# Substitutions in a nanobody designed against a Clostridium SH3b domain-containing protein

The target was an SH3b domain-containing protein from Clostridium estertheticum, possibly a single domain of it: MNYNNSTSIANKYVQVLGSVVKQPVVSKVQDGVTTSIVNIKTGASTTSSIQGKLANKTKIEIMGKVGNFYKISYSGKIGYVSNQYVKITTK

The starting binder was a 125-residue nanobody (VHH): EVQLVESGGGLVQAGGSLRLFCAASGFTISDYRFAWLRQAPGKRREWVAYINRFGNTLYADSVRDRFTISRDNAKNTVSLQMNSLKPEDTAIYFCAAATGPRGGYIFNEESYQHWGQGTQVTVSS

Backbone model:
């Protein structure tokens, strides 16, 4: 069910087919661990509001990367954490 | 022989509650992430709720605060508690599983390797 593929790299549009709306994001699921206390932002920007914090050494699932921020799930919602405080642990 | 079987669906009046279960066999769920998706009559299947291996959750806006996904690694099950049900929640609900941190975007159906056959939820007004 994959469309073709390599040409989709140029595409940043939402595809409305099938049962789930796909969005073109540069991401795959990875594991990581925090290397300090880190703020969870509402957006991928240093100026975005803080919606929570993760303690040091917290295991997390990374769902994507936007600039220097990793996209994660937090309290049922999307959150963003600076990648400089996260070590990737996926092998 | 990997299998996911959903249960707990049925008919319920608006405002009521149901709890769906997804029982896994042929593998242990501890290394898997899970999603619930639903397909309403005449509509495309849509993502509803997600839970990763660490217990972190994510919900579609339309169900946040009404639905709760949870996992019980000891019983090898995932569940979806659905409260304050509305007629627009009427759909076939599917449980889907994906291995580990590898794979694609969590909202894409092709990221999930194992699927149940679905359970019907009907909410009458």
């Amino acid at each position: 069910m994959n469309y073709n593929n390599s040409t989709s790299i140029a595409n940043k549009y939402v595809q409305v087919l099938g049962s789930v709306v796909k969005q073109p994001v540069v991401s795959k699921v990875q594991d990581g661990v925090t290397t300090s206390i880190v703020n969870i932002k509402t957006g991928a920007s240093t100026t975005s509001s803080i919606q929570g914090k993760l303690a040091n050494k917290t295991k997390i699932e990374i769902m994507g990367k936007v600039g220097n921020f990793y996209k994660i799930s937090y309290s049922g919602k999307i959150g963003y954490v600076s990648n400089q405080y996260v070590k990737i642990t996926t092998k | 022989e990997v299998q996911l079987v959903e249960s707990g669906g049925g008919l319920v009046q608006a405002g009521g509650s149901l709890r769906l279960f997804c029982a896994a066999s042929g593998f242990t769920i501890s290394d898997y992430r899970f999603a619930w998706l639903r397909q309403a009559p005449g509509k495309r299947r849509e993502w509803v709720a997600y839970i990763n291996r660490f217990g972190n959750t994510l919900y579609a806006d339309s169900v946040r605060d009404r639905f709760t996904i949870s996992r019980d690694n000891a019983k090898n099950t995932v569940s979806l508690q659905m409260n304050s049900l509305k007629p627009e929640d009427t759909a076939i609900y599917f449980c889907a599983a994906a291995t580990g941190p590898r794979g694609g975007y969590i909202f894409n159906e092709e990221s999930y390797q194992h699927w149940g056959q679905g359970t019907q939820v009907t909410v009458s007004s």

The site spanned several target strands and adjoining loops. In binder CDR2, Y50 and N52 met target E61, R53 paired with target D31, and F54 and L58 rested on the strands. CDR1, CDR3 and framework R64 supplied further contacts.

All structures and binding outcomes described here were computed rather than measured. Numbering is sequential along each chain rather than by an antibody scheme, and residues are the binder's unless marked as the target's. Each mutant was compared with its parent, the best design at that point.

(1) Substituting R to K at position 53, Y to Q at 59, P to M at 101 and E to W at 110 was strongly disfavored by the calculation. The mutant could not be placed reliably, so its contacts were unknown. R53 had formed a salt bridge with target D31, which the shorter lysine may have reproduced poorly.

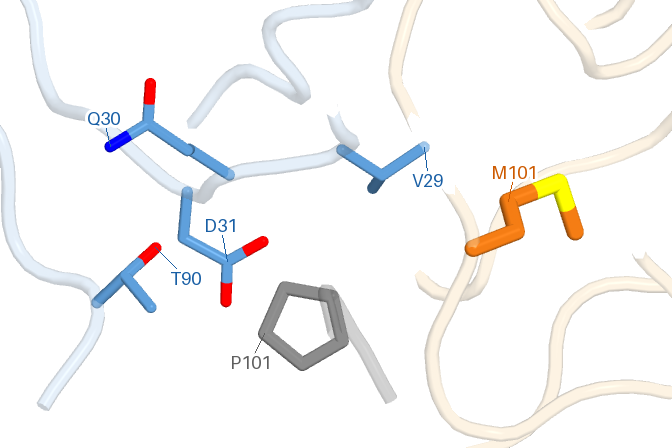
P to M at position 101, overlaid on the parent's pose, with the old side chain gray, the new one orange, and target V29, Q30, D31 and T90 blue. Dashes in these pictures mark polar contacts in a single prediction; some don't hold up in repeat predictions, and the text doesn't count them.

(2) With L to D at position 58, G to L at 103 and Y to F at 105, the nanobody was far less likely to bind, by the model. No dependable pose emerged. L58 had lain against target K77 and I78, and aspartate probably supplied too little nonpolar surface there.

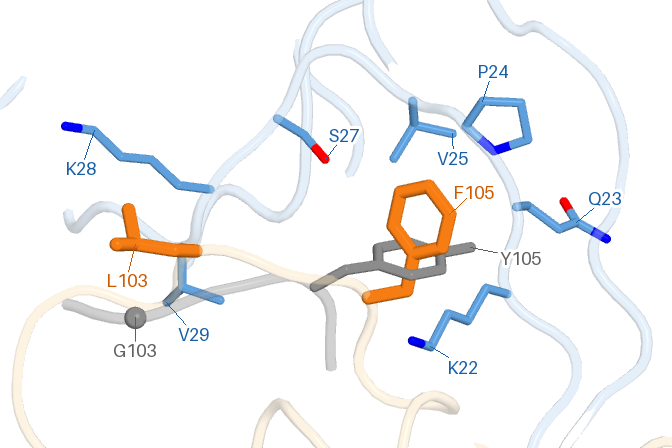
Y to F at 105 and G to L at 103 on the parent's pose, near target S27, K28 and V29.

(3) The combination of Y to D at position 50, T to E at 57, P to L at 101 and G to Q at 104 was predicted to be very harmful. The binding geometry became uncertain. Y50 had hydrogen-bonded to target E61, whose carboxylate would be expected to repel an aspartate.

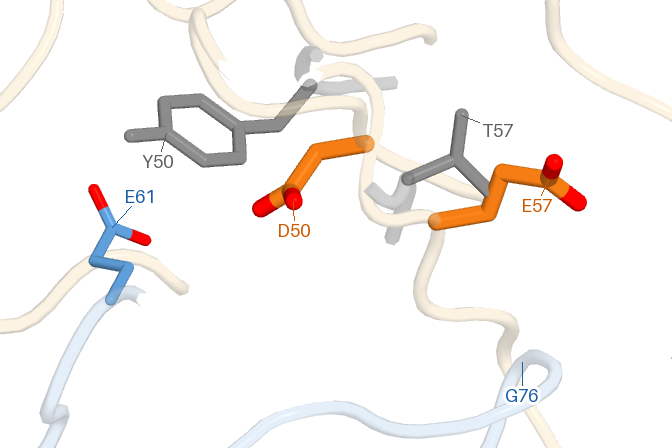
T to E at 57 and Y to D at 50, with target E61 and G76.

(4) Changing R to Y at position 33, G to M at 104 and I to E at 106 made the modelled interaction much weaker. R33 had touched target V29, and I106 target M63. A charge beside that methionine was plausibly costly, although the mutant gave no reliable structure to inspect.

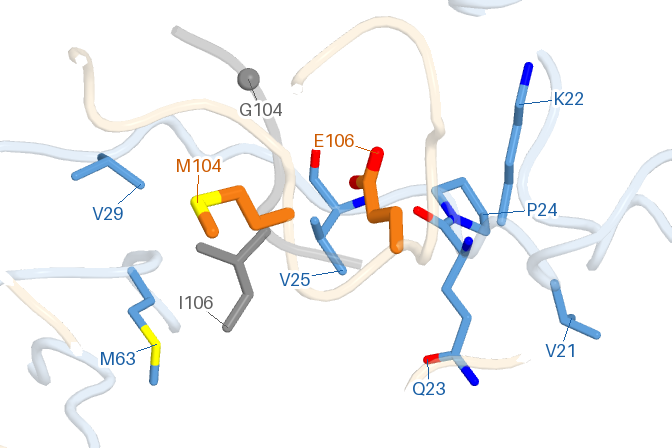
I to E at 106 and G to M at 104 on the parent's pose, near target V25, V29 and M63.

(5) Together, Y to F at position 59, N to Y at 108 and Q to E at 113 were computed to be favorable, and this mutant became the parent. F59 kept the backbone hydrogen bond and packing with target G76, suggesting that the hydroxyl was dispensable. Y108 newly grazed target V25, while position 113 still made no lasting contact. In the shifted pose, G103 and Y105 formed backbone hydrogen bonds with target V29 and S27, respectively. No single substitution could be credited.

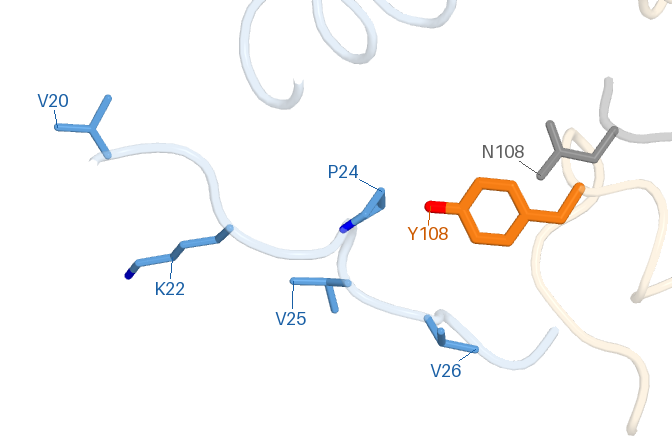
N to Y at 108, with target P24, V25 and V26.

(6) A mutant carrying R to Y at position 33, G to E at 103 and Y to R at 105 was heavily disfavored by the calculation and had no well-defined pose. Glycine allows backbone angles that other residues resist, so replacing G103 may have disturbed its pairing with target V29.

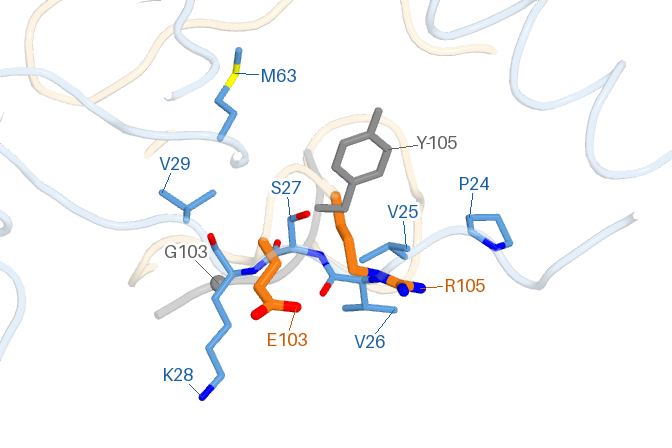
Y to R at 105 and G to E at 103 on the parent's pose, near target S27, K28 and V29.

(7) Substituting Y to R at position 50, L to K at 58, R to T at 102 and Y to T at 108 was computed to be highly unfavorable. The new contacts were unresolved. L58 had nestled among target M63, K77 and I78, where lysine would presumably bury a charge near another positive residue.

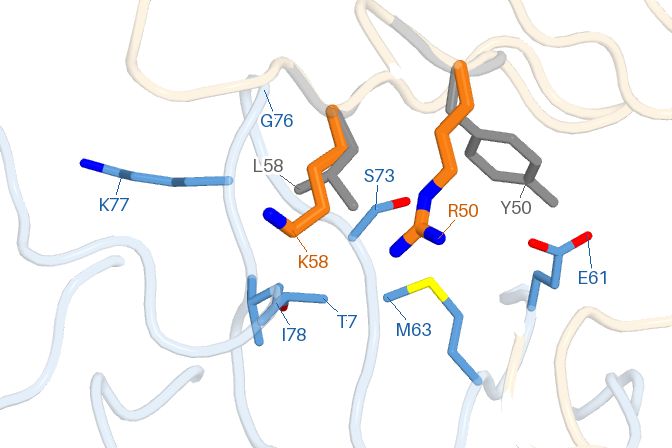
L to K at 58 and Y to R at 50 on the parent's pose, near target E61, M63, K77 and I78.

(8) After F to H at position 54 and F to I at 107, the modelled interaction was much weaker, with no credible pose. F54 had covered target D31, K59, I60 and E61, which a smaller, more polar ring might do less well. F107 had no steady target contact but could have supported CDR3.

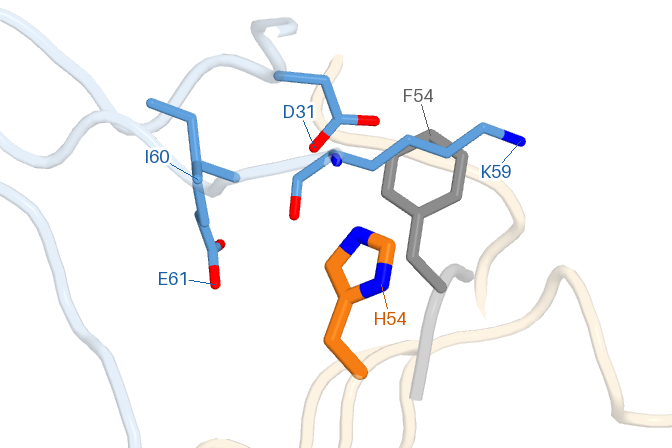
F to H at 54, with target D31, K59, I60 and E61.

(9) The substitutions R to M at position 33, F to T at 59, G to Q at 103 and Y to I at 108 were predicted to be severely harmful. Placement was uncertain. Losing the ring against target G76, or the flexible glycine beside target V29, may have contributed.

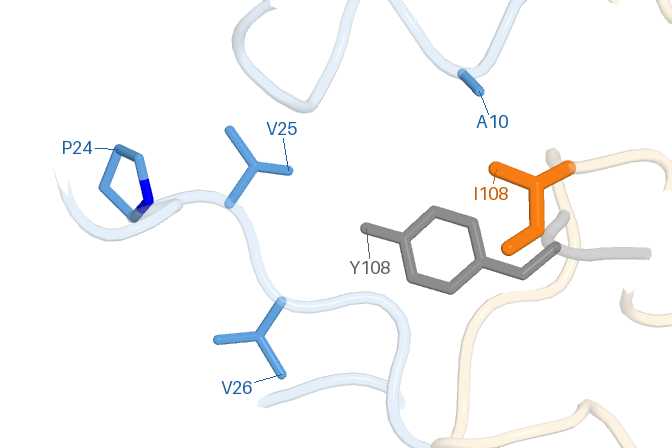
Y to I at 108, with target P24, V25 and V26.

(10) Combining N to I at position 52, L to F at 58 and Y to R at 105 made binding far less likely, by the model. No convincing complex was predicted. Isoleucine removed a polar neighbor of target E61, and phenylalanine may have crowded the space that L58 had filled.

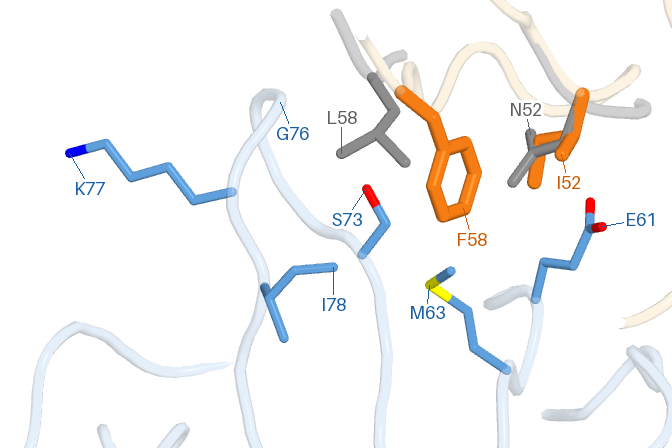
L to F at 58 and N to I at 52, with target E61, M63, K77 and I78.

(11) Changing R to H at position 33, Y to M at 50 and Y to D at 105 was computed to be very unfavorable and left the pose undetermined. Methionine lacks the hydroxyl with which Y50 probably engaged target E61, one possible cause.

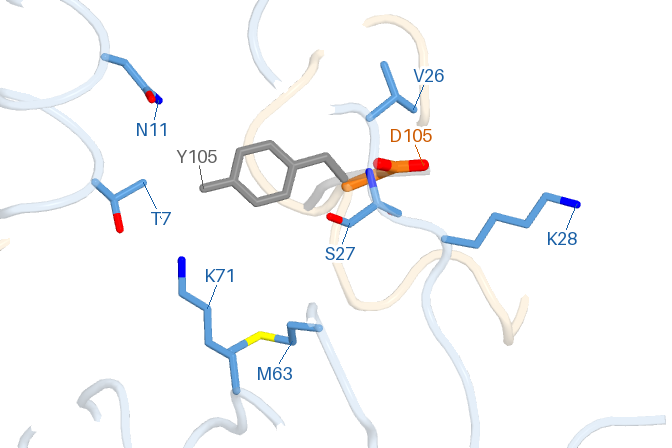
Y to D at 105 on the parent's pose, near target S27, M63 and K71.

(12) The pair R to Q at position 33 and R to K at 53 was strongly disfavored by the calculation. The arginines had contacted target V29 and D31, respectively, and their replacements could not be located reliably. At least one arginine therefore appeared important.

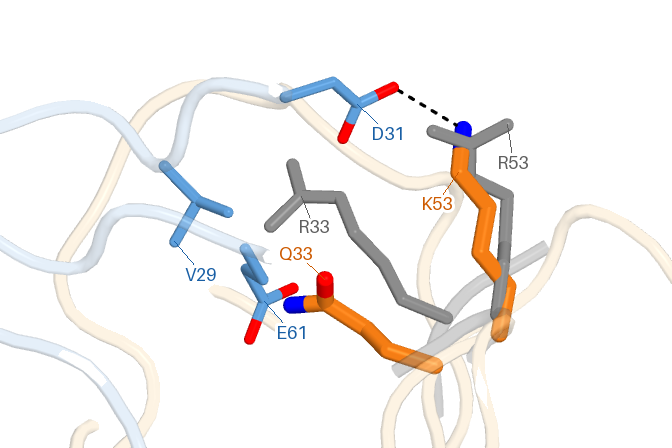
R to Q at 33 and R to K at 53, with target V29, D31 and E61.

(13) With F to G at position 54, N to Q at 56, G to L at 104 and Y to I at 108, the modelled interaction weakened sharply and no trustworthy pose remained. Removing the F54 ring from the target strands was a plausible cause, since the other replaced residues had made only glancing contacts.

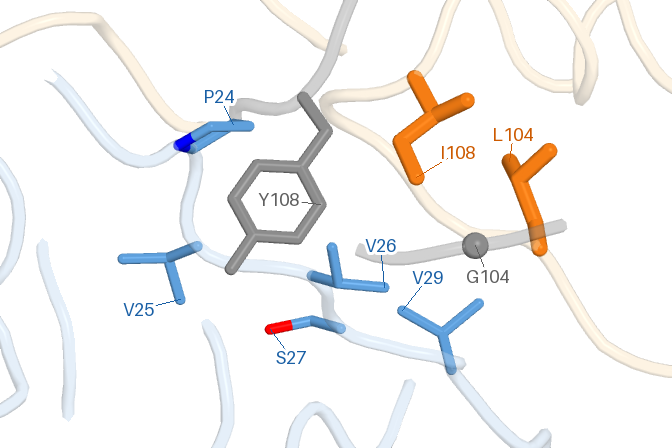
Y to I at 108 and G to L at 104, with target V25, S27 and V29.

(14) Introducing N to Y at position 52, Y to K at 105 and I to W at 106 was predicted to be very harmful. The mutant's orientation was unclear. Large rings may not have fitted where N52 met target E61 and I106 met target M63.

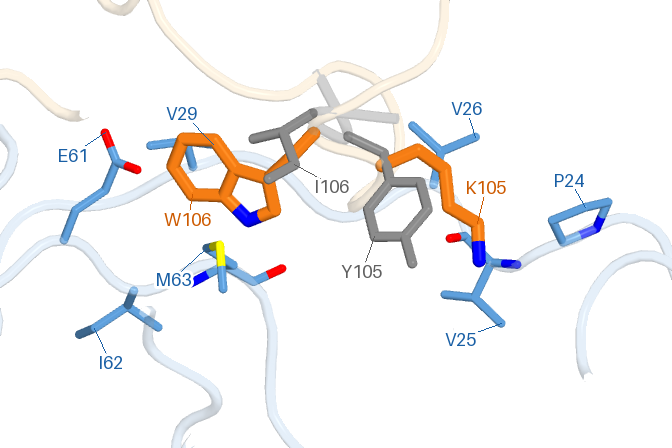
Y to K at 105 and I to W at 106 on the parent's pose, near target V29, E61 and M63.

(15) The set N to S at position 56, A to I at 98, T to R at 99 and E to N at 110 was favored by the calculation and carried forward. N56 had only brushed target S73, whereas S56 hydrogen-bonded to its backbone and side chain, suggesting that a small hydroxyl group suited the spot. The other substituted positions made no steady target contact before or after. As the pose shifted, R33 gained a salt bridge with target E61 and L58 reached target S73, so the benefit could not be assigned to S56 alone.

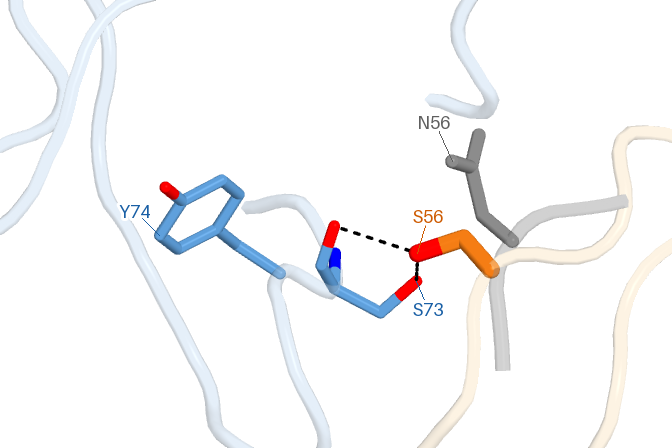
N to S at 56, with target S73 and Y74.

(16) Substituting N to S at position 52 and R to E at 53 left the nanobody much less likely to bind, by the model, and without a reliable pose. The charge reversal probably turned attraction to target D31 into repulsion, and serine may also have reduced contact with target E61.

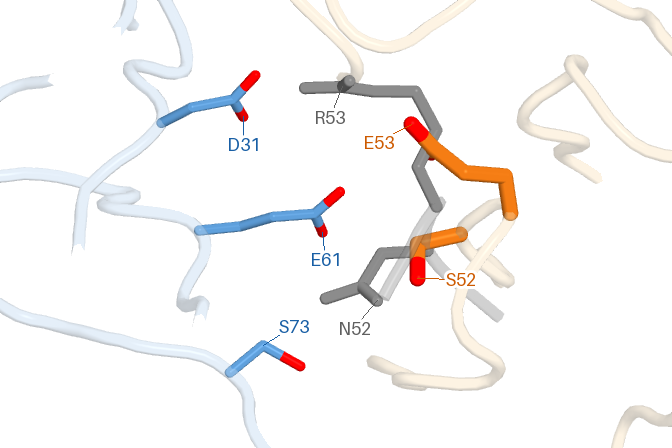
N to S at 52 and R to E at 53, with target D31, E61 and S73.

(17) With R to E at position 102 and S to N at 111, the modelled interaction got stronger, and this mutant became the parent. R102 had contacted target V29, T90 and K91, but E102 had no lasting partner, and position 111 had none in either design. The pose moved, bringing P101 onto target V29, while F54 lost contact with target E61 and G103 lost its hydrogen bond to target V29. These changes, mostly losses, did not explain the gain.

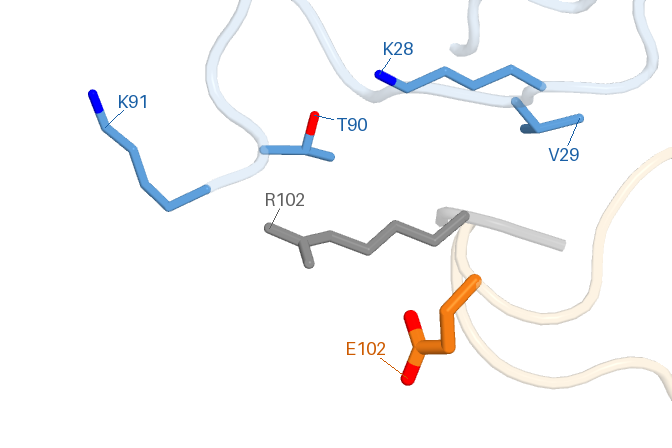
R to E at 102, with target K28, V29, T90 and K91.

(18) Changing P to Y at position 101 and Y to S at 105 was computed to be unfavorable, and the parent was retained. P101 had fitted against target V29, Q30, D31 and T90, whereas Y101 only skimmed target V29 and D31. S105 kept little of the tyrosine's contact with target S27, and L58 left target S73 as the pose shifted. Looser packing probably accounted for the decline.

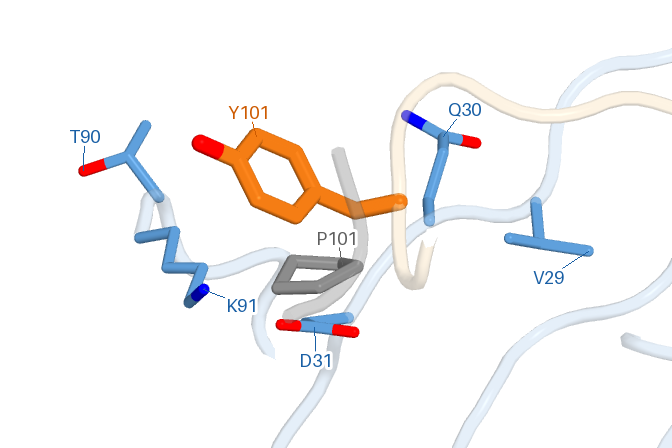
P to Y at 101, with target V29, Q30, D31 and T90.

The best design overall was mutant 17: EVQLVESGGGLVQAGGSLRLFCAASGFTISDYRFAWLRQAPGKRREWVAYINRFGSTLFADSVRDRFTISRDNAKNTVSLQMNSLKPEDTAIYFCAAIRGPEGGYIFYENNYEHWGQGTQVTVSS

It combined the substitutions of mutants 5, 15 and 17, giving S56, F59, I98, R99, E102, Y108, N110, N111 and E113. By the model it was far more likely to bind than the starting nanobody, although confidence in its interface was moderate.

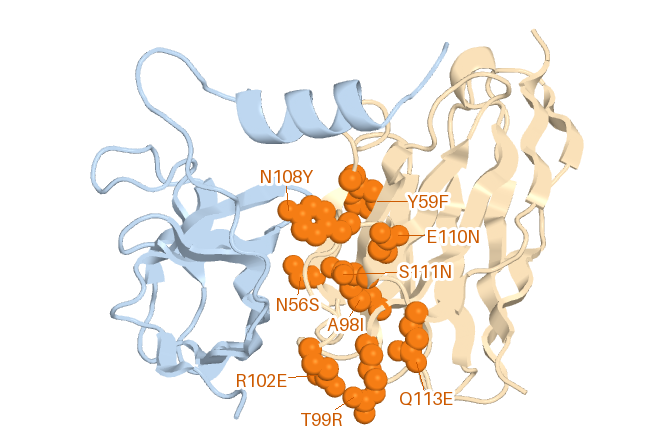
The final complex, with the target pale blue, the binder pale orange and side chains that differ from the start as orange spheres.

For this target, the predictions favored an interface centered on CDR2. Arginines at 33 and 53 paired with acidic target E61 and D31, respectively, with polar Y50 and N52 also at target E61. A small hydroxyl side chain at 56 suited target S73. The backbones of 57 and 59, along with R64, hydrogen-bonded to target G76, and either Y or F fitted at 59. Packing came from aromatic F54 and Y105, aliphatic L58 and I106, and compact P101.

The predictions disfavored mutants that replaced either arginine, put charges at 50, 58 or 106, replaced F54, P101 or Y105, or enlarged G103 or G104. Every favored mutant changed mainly positions with little or no target contact, apart from the conservative change at 59 and the replacement of R102. Because substitutions always came in groups, these preferences for individual positions remained inferences.